# Shaping a minibinder for a Paenibacillus ankyrin repeat protein

The target is an ankyrin repeat domain-containing protein from Paenibacillus, possibly just one domain of it, and the binder is a helical miniprotein of 69 residues. Every structure and binding effect described here is inferred by computation, not observed in an experiment.

Target sequence: MPRGPLNHELVREFIVAAHGDYDEVARLLKQEPALVHGVIDWGSGDWESALGAASHTGNFSIARLLLAHGARMDIFAAAMLGELNVVKAIVENHPETVYAKGPHGISLIRHAEAGGNSAIFVYEYLSSFLSKEVVGK

Starting design: MKLEEAKKLLVKFYEKYGNAEVLKTMYERFKDDKKLLKKYFKGQAKRFAKGDKEAKKLFKEFFKALEKE

Backbone model:
């Protein structure tokens, strides 16, 4: 039987938990697997998924858990996770993406920064592009 | 200690991780909903306070100040 739309307060709680509370994310996913695809509109065009929340906060374990449950990969998660080849493939084909902003207006390079040492090569790659673009005038 | 003061100390602690601006953004996003703010910062404490006495103290003071609000 198809299920109806999820309760919006439940989706909101799940996405807040994805900013750092692994045990709560895991518990809610077990209860309601469909939460993995949830997205909240915070207002003023600020949309956030659970994977987006885990990505800008540098939460590797939460991001990996969400991906294992079918969350859709994006460049912000790839940047935090240090997946240089994924980031390069997108930027080389869509150079404007270097300036992209994720949830809450958090820039792509800030996602790499949130990934720490694991994402250092992504951070360096993005830094080289940003330096070139700034100097271009 | 007032909540804004406790938040500023956590921001300064976060500067060593490069995440201070993200923390400030999330505080501003959730500050009008005490339940959500508490939930967010509990997740941060689980991430950063494990095995770090300075972090444990700073988060403890933050939650103490939040309860007074």
């Amino acid at each position: 039987m198809p299920r109806g739309p999820l309760n919006h307060e439940l989706v909101r709680e799940f996405i807040v938990a994805a900013h750092g509370d692994y045990d709560e994310v895991a518990r809610l996913l077990k209860q309601e697997p469909a939460l993995v695809h949830g997205v909240i509109d915070w207002g003023s065009g600020d949309w956030e998924s659970a994977l987006g929340a885990a990505s800008h906060t540098g939460n590797f374990s939460i991001a990996r858990l969400l991906l294992a449950h079918g969350a859709r990969m994006d460049i912000f998660a790839a940047a935090m996770l240090g997946e240089l080849n994924v980031v390069k493939a997108i930027v080389e084909n869509h150079p404007e993406t270097v300036y992209a902003k994720g949830p809450h207006g958090i820039s792509l390079i800030r996602h790499a920064e949130a990934g720490g040492n694991s994402a250092i090569f992504v951070y360096e790659y993005l830094s080289s592009f940003l330096s070139k673009e700034v100097v271009g005038k | 200690m007032k909540l804004e003061e406790a938040k500023k100390l956590l921001v300064k602690f976060y500067e060593k991780y490069g995440n201070a601006e993200v923390l400030k953004t999330m505080y501003e996003r959730f500050k009008d909903d005490k339940k959500l703010l508490k939930k967010y910062f509990k997740g941060q404490a689980k991430r950063f306070a494990k095995g770090d006495k300075e972090a444990k103290k700073l988060f403890k003071e933050f939650f103490k100040a939040l309860e007074k609000e």

The starting design faces the target with its second and third helices. On helix 2, V22 rests against target H56, and M26 lies among target H19, H56 and H104. R29 and F30 meet target W42, with R29 also forming a salt bridge to target D46.

On helix 3, L36 covers target R12 and V16, while Y40 leans on target H19 and Q44 hydrogen-bonds to that histidine's backbone. K39 and K46 pair with target E24 and D21, respectively, and R47 reaches the target backbone at T57 and G58.

Each round makes its substitutions in the current lead and is compared with it. Residues belong to the binder unless marked as the target's.

1. F30->Y + K46->L. F30 sits against target W42, and K46 makes a salt bridge with target D21. Here is the predicted call: binding is down. The model finds no reliable placement for this binder, so there are no new contacts to read. The added hydroxyl or the missing charge could be responsible, and the starting design remains the lead.

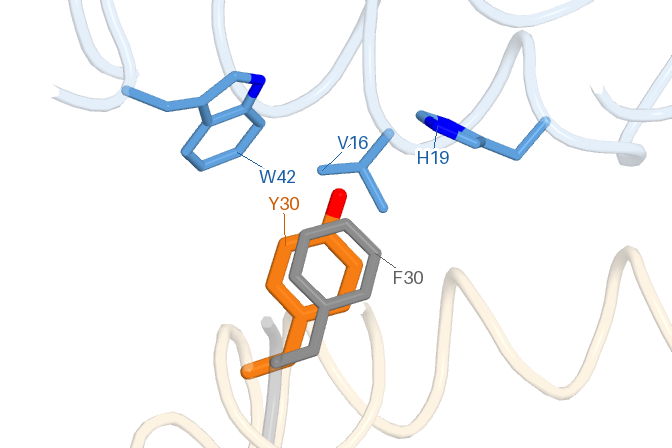
F30->Y beside target V16, H19 and W42, with the old side chain in gray, the new one in orange and target residues in blue. Only one of the repeated predictions is pictured each time, with dashes for its possible hydrogen bonds; the text goes by what most predictions agree on, which may be fewer bonds.

2. M26->F + E61->K. M26 touches target H19, H56 and H104, while E61, on helix 4, has no lasting contact. If these substitutions were made, binding would probably be about the same. F26 keeps target H19 and H104 but lets go of H56. Small gains and losses elsewhere may cancel out, and neither change is kept.

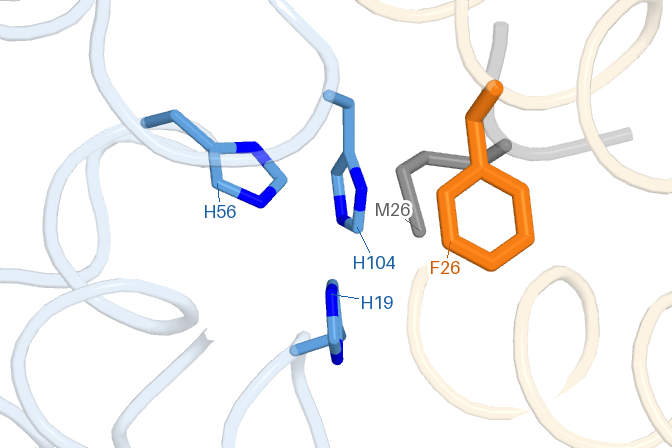
M26->F with target H19, H56 and H104.

3. F30->L + L36->Y. F30 contacts target W42, and L36 lies over target R12 and V16. With the pair tried, binding drops, per the model. No dependable bound structure emerges. One nonpolar contact shrinks while another becomes bulkier and more polar, and this round alone cannot separate their effects. The pair is set aside.

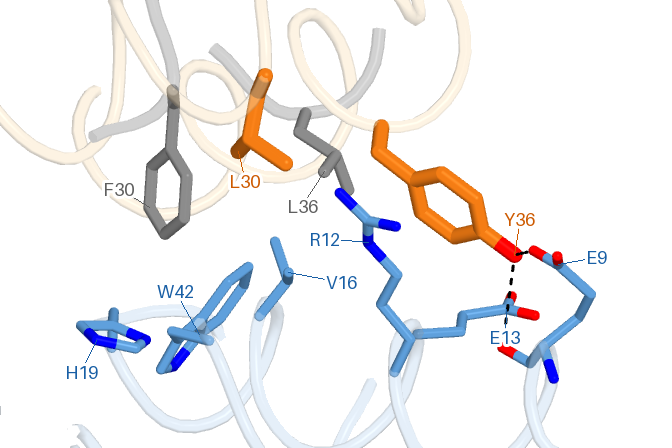
F30->L + L36->Y near target R12, E13, V16 and W42.

4. K39->E reverses the charge of a residue that touches target V16 and pairs with target E24. In a word, the prediction is neutral. E39 loses the salt bridge and only grazes target V16, while R47 picks up a hydrogen bond to target N59. The lysine's ion pair seems to be worth little, as is common for solvent-exposed charges. The lead keeps K39.

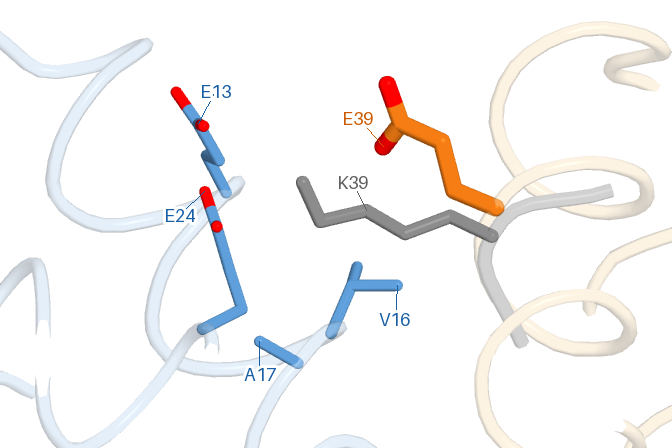
K39->E with target E13, V16, A17 and E24.

5. F30->I replaces the aromatic ring that meets target W42. The computed call is that binding is up, by a large margin. I30 still touches that tryptophan, but its neighbors rearrange: M26 leaves target H56 and H104 for W42, and V22 and R29 reach target H104. A smaller aliphatic side chain may let helix 2 settle more comfortably against the indole ring. This design becomes the current lead.

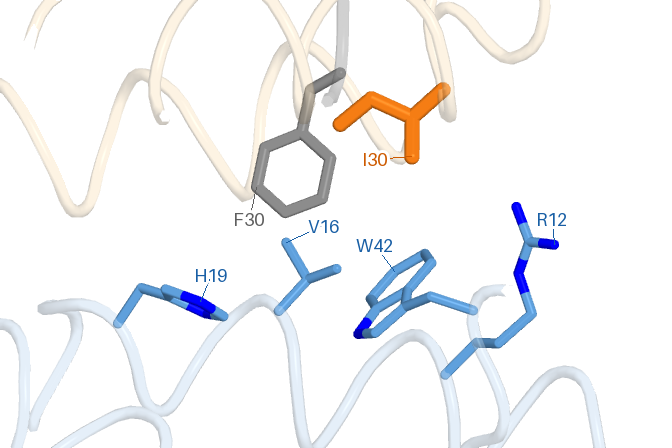
F30->I among target R12, V16, H19 and W42.

6. N19->Y changes a helix 2 residue that only brushes target I106 and R110. Were it made, binding would probably be compromised. Y19 does find real contact, against target H56 and T57, so the contacts do not explain the decline. A large, rigid ring may simply be awkward here. The substitution is dropped.

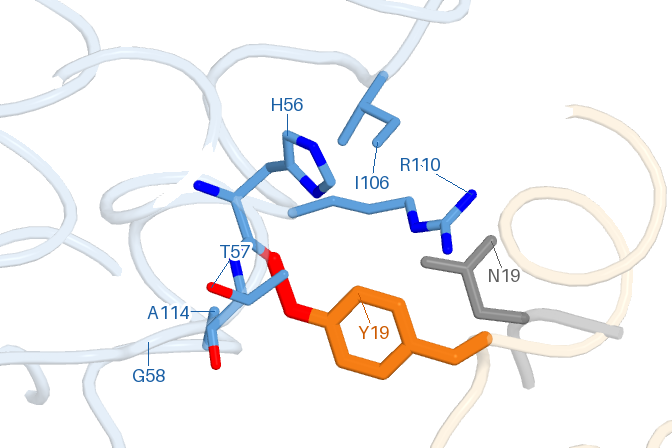
N19->Y near target H56, T57, I106 and R110.

7. N19->L + T25->I. N19 skims target I106 and R110, and T25 has no consistent partner. When both are tried, modelled binding rises. L19 makes only light contact with target H56 and T57, while I25 settles against target H104. V22 returns to target H56, and M26 to target H19. Extra nonpolar surface against the histidines is a plausible reason, though neither substitution can take the credit alone. Both enter the lead.

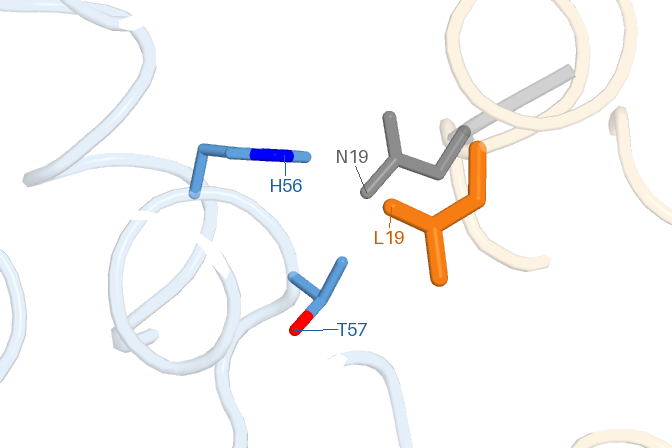
N19->L beside target H56 and T57, with the old binder laid onto the new pose.

8. V22->A + L36->F. V22 rests on target H56, and L36 now spans target R12, E13 and V16. If I had to sum up the prediction, it would be far worse. A22 hardly reaches target H56 or I106, and F36 trades target V16 for E9. Both positions give up a snug nonpolar contact, and either loss could account for the result. Neither is carried forward.

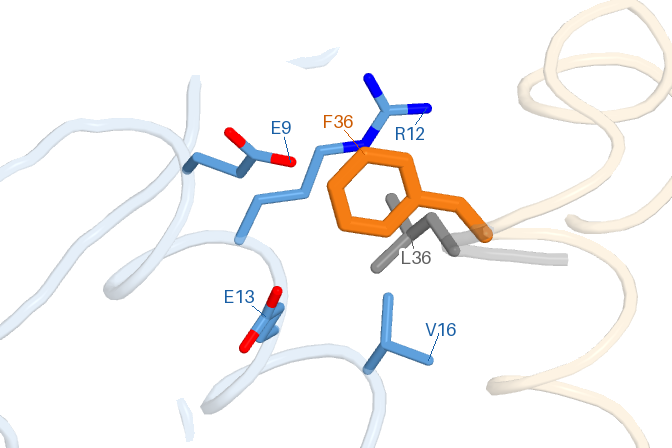
L36->F with target E9, R12, E13 and V16.

9. E21->D + R29->K. E21 has no regular contact, while R29 touches target W42 and pairs with target D46. Here is the model's call: binding is up. Binder D21 forms a salt bridge with target R110, and K29 keeps the arginine's partners while adding target H104. Each substitution preserves charge but changes its reach, which may position the ion pairs better. Their separate shares are unknown, and both join the current lead.

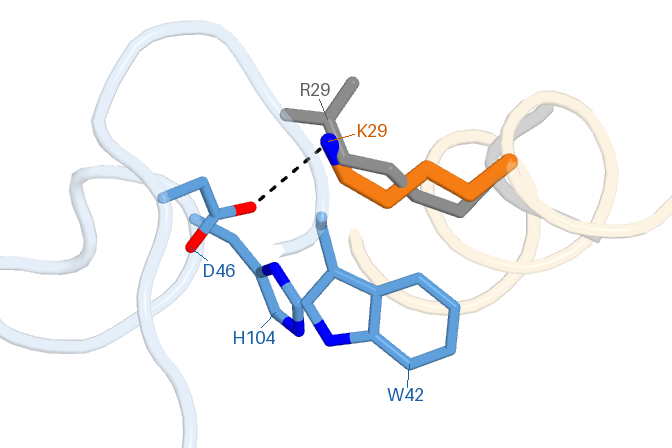
R29->K with target W42, D46 and H104.

10. I30->L swaps the residue against target W42 for its isomer. If it were made, binding would probably be untouched. L30 keeps the tryptophan and also reaches target V16. The position appears to accept either medium-sized aliphatic side chain, which casts suspicion on L36->Y in round 3. I30 stays.

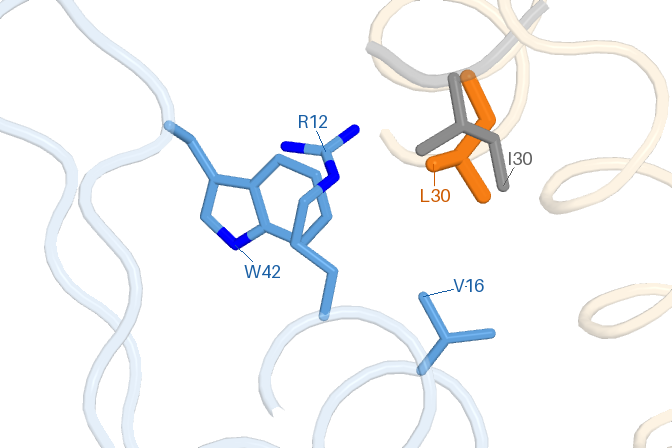
I30->L with target R12, V16 and W42.

11. L36->Y, now on its own, replaces the leucine covering target R12, E13 and V16. Once it is tried, binding drops sharply, per the model. Y36 gains a hydrogen bond to target E9 but loses target V16, just as F36 did, and V22 slips off target H56. An aromatic ring seems unable to fill the leucine's place beside the valine, and one hydrogen bond is apparently poor compensation. The lead retains L36.

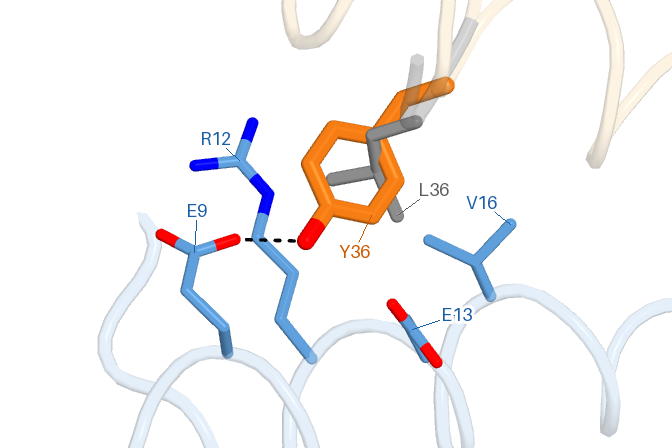
L36->Y with target E9, R12, E13 and V16.

12. K35->N removes a helix 3 lysine that forms a salt bridge with target E13. My one-word summary of the prediction is neutral. N35 scarcely reaches the glutamate, and a bridge between D33 and target R12 disappears too. Neither ion pair appears essential, perhaps because water competes well for these charges. The lead is unchanged.

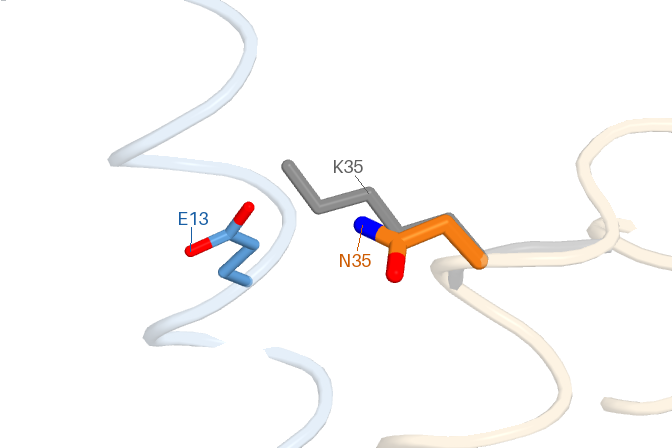
K35->N beside target E13.

13. M26->G + K46->H. M26 lies against target H19 and W42, and K46 pairs with target D21. The predicted call is that binding is down, and heavily so. G26 makes no sustained contact, and H46 comes only just within reach of the aspartate. Glycine removes a central side chain and tends to destabilize helices, but the lost salt bridge could matter as well. Both are discarded.

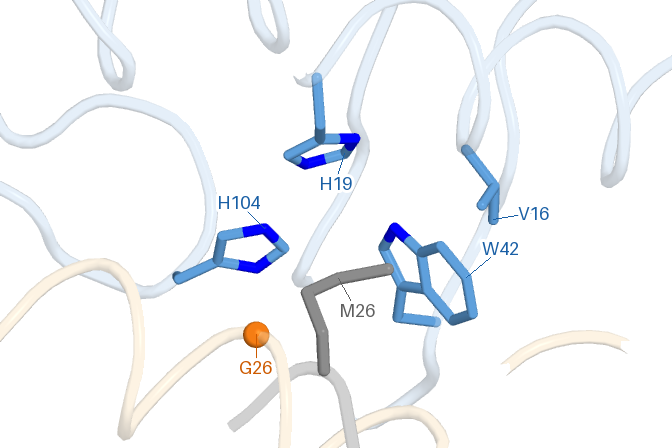
M26->G among target V16, H19, W42 and H104.

14. L23->V alters a helix 2 residue with no persistent target contact. If this were made, binding would probably be weakened. V23 also stays clear of the target, yet K29 loses target H104 and D33 loses target R12. The effect is presumably indirect: valine is shorter and less suited to a helix, so it may disturb how the binder supports its binding face. L23 is retained.

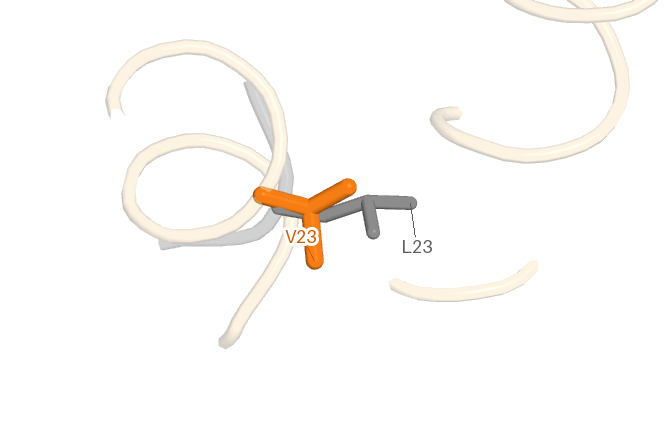
L23->V, with no target residue close enough to be drawn.

15. K7->A trims a helix 1 lysine that does not engage the target. With it tried, binding holds steady, per the model. A7 has no target partner either, and the interface is unchanged. Alanine suits a helix, and the lysine's charge seems unimportant here. The substitution is not adopted.

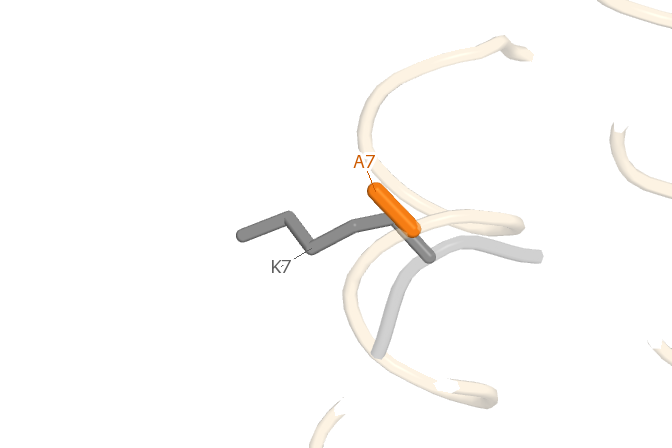
K7->A, with no target residue near enough to be shown.

16. K39->H changes a lysine that, in the current lead, rests against target E13. Summed up in a word, the expected effect is neutral. H39 touches target E13, V16 and E24 and hydrogen-bonds to the backbone of E13, while D33 loses its bridge to target R12. The richer contacts bring no predicted gain. Together with round 4, this suggests a tolerant position, and K39 stays.

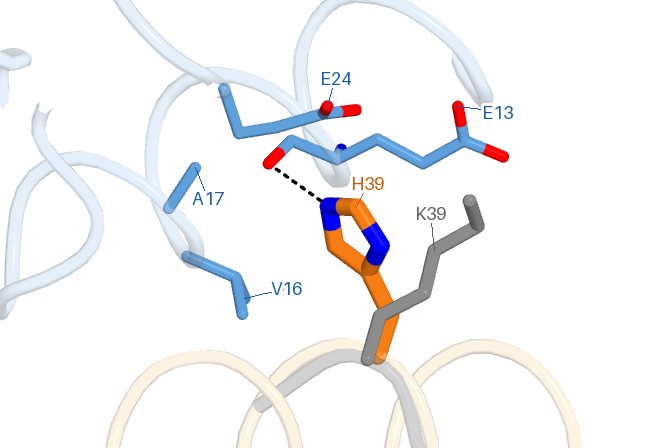
K39->H with target E13, V16, A17 and E24.

17. R47->Y replaces the arginine that hydrogen-bonds to the backbone of target T57. Here is the computed call: binding is down. Y47 loses that bond and only skirts target G20. Arginine's long, flexible chain can bring hydrogen-bond donors to a backbone carbonyl, a reach that tyrosine probably cannot reproduce. The lead keeps R47.

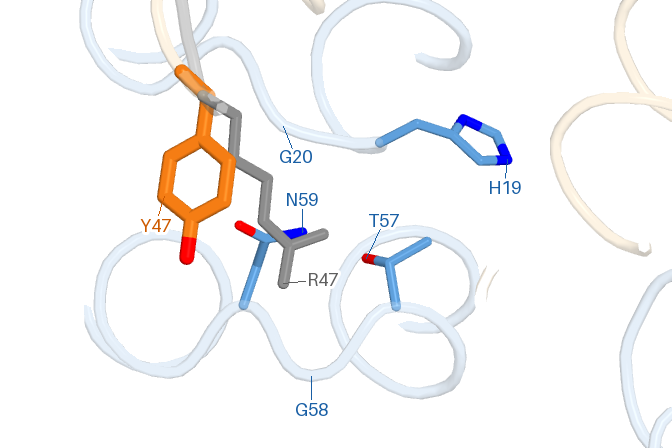
R47->Y near target G20, T57, G58 and N59.

18. R47->L puts an aliphatic side chain in place of the same link to target T57. Were it made, binding would probably be severely compromised. L47 rests against target G20, and K39 and K46 gain salt bridges to target E24 and D23. On helix 2, however, V22 loses target H56 and K29 loses target H104. Both replacements for R47 forfeit the backbone bond, suggesting that it helps hold the binder in position. This one is dropped too.

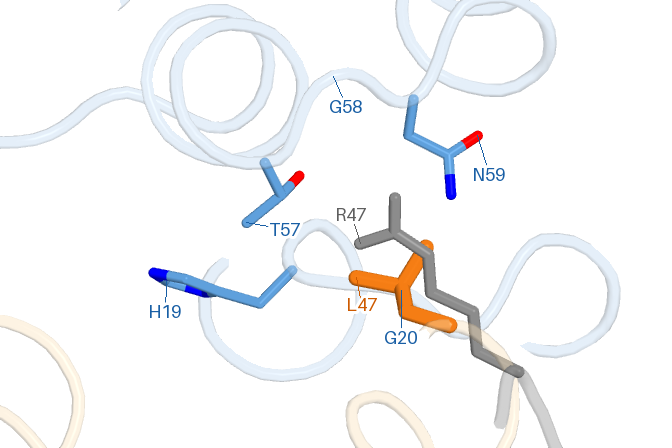
R47->L near target G20, T57, G58 and N59.

19. Y40->P changes the helix 3 tyrosine lying across target V16 and H19. When it is tried, modelled binding falls steeply. P40 keeps only the valine. Q44 loses its hydrogen bond to the backbone of target H19, and M26 parts from target W42. Proline both removes the aromatic ring and interrupts the helix's backbone hydrogen bonding, so the damage probably combines lost contact with distorted shape. Y40 stays.

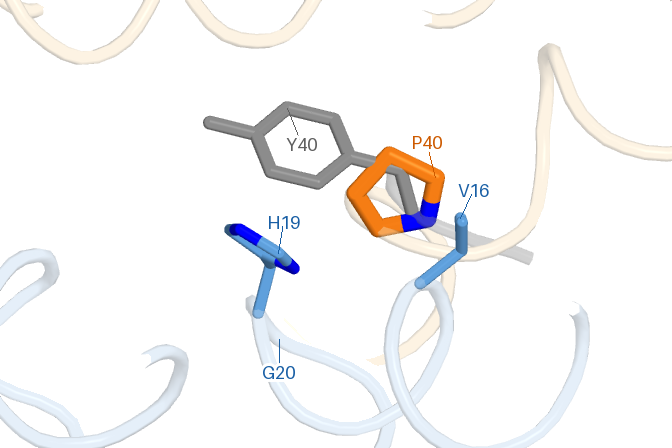
Y40->P with target V16, H19 and G20, with the old binder laid onto the new pose.

The best design overall is the one from round 9, carrying N19->L + E21->D + T25->I + R29->K + F30->I. All five substitutions lie in helix 2. It is predicted to bind far better than the start, and its interface is modelled with confidence.

Final design: MKLEEAKKLLVKFYEKYGLADVLKIMYEKIKDDKKLLKKYFKGQAKRFAKGDKEAKKLFKEFFKALEKE

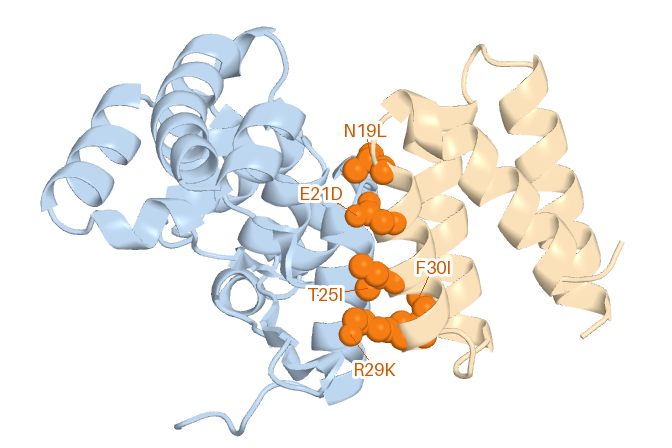
The whole final complex, with the target in pale blue, the binder in pale orange and the side chains that differ from the start as orange spheres.

So what does this target want from a binder? The predictions favor well-fitted nonpolar side chains over target V16, H19 and W42. The clearest preferences are isoleucine or leucine at binder position 30, against the tryptophan, and leucine at 36, against the valine. V22, I25 and M26 cover target H56, H104 and H19, though their support comes from paired substitutions. Y40 also covers target H19, but was compared only with proline.

Around that patch, the predictions favor arginine at 47 to reach the backbone of target T57. The best design also pairs binder D21 with target R110, K29 with target D46 and K46 with target D21, although none of these bridges was tested alone. Positions 7, 35 and 39 tolerate the changes tried.

The models argue against aromatic rings at 36, phenylalanine at 30, tyrosine at 19 and shortening L23, even though it makes no steady contact with the target. Proline at 40, and probably glycine at 26, are also best avoided. An extra hydrogen bond or salt bridge is not expected to make up for losing a well-seated side chain.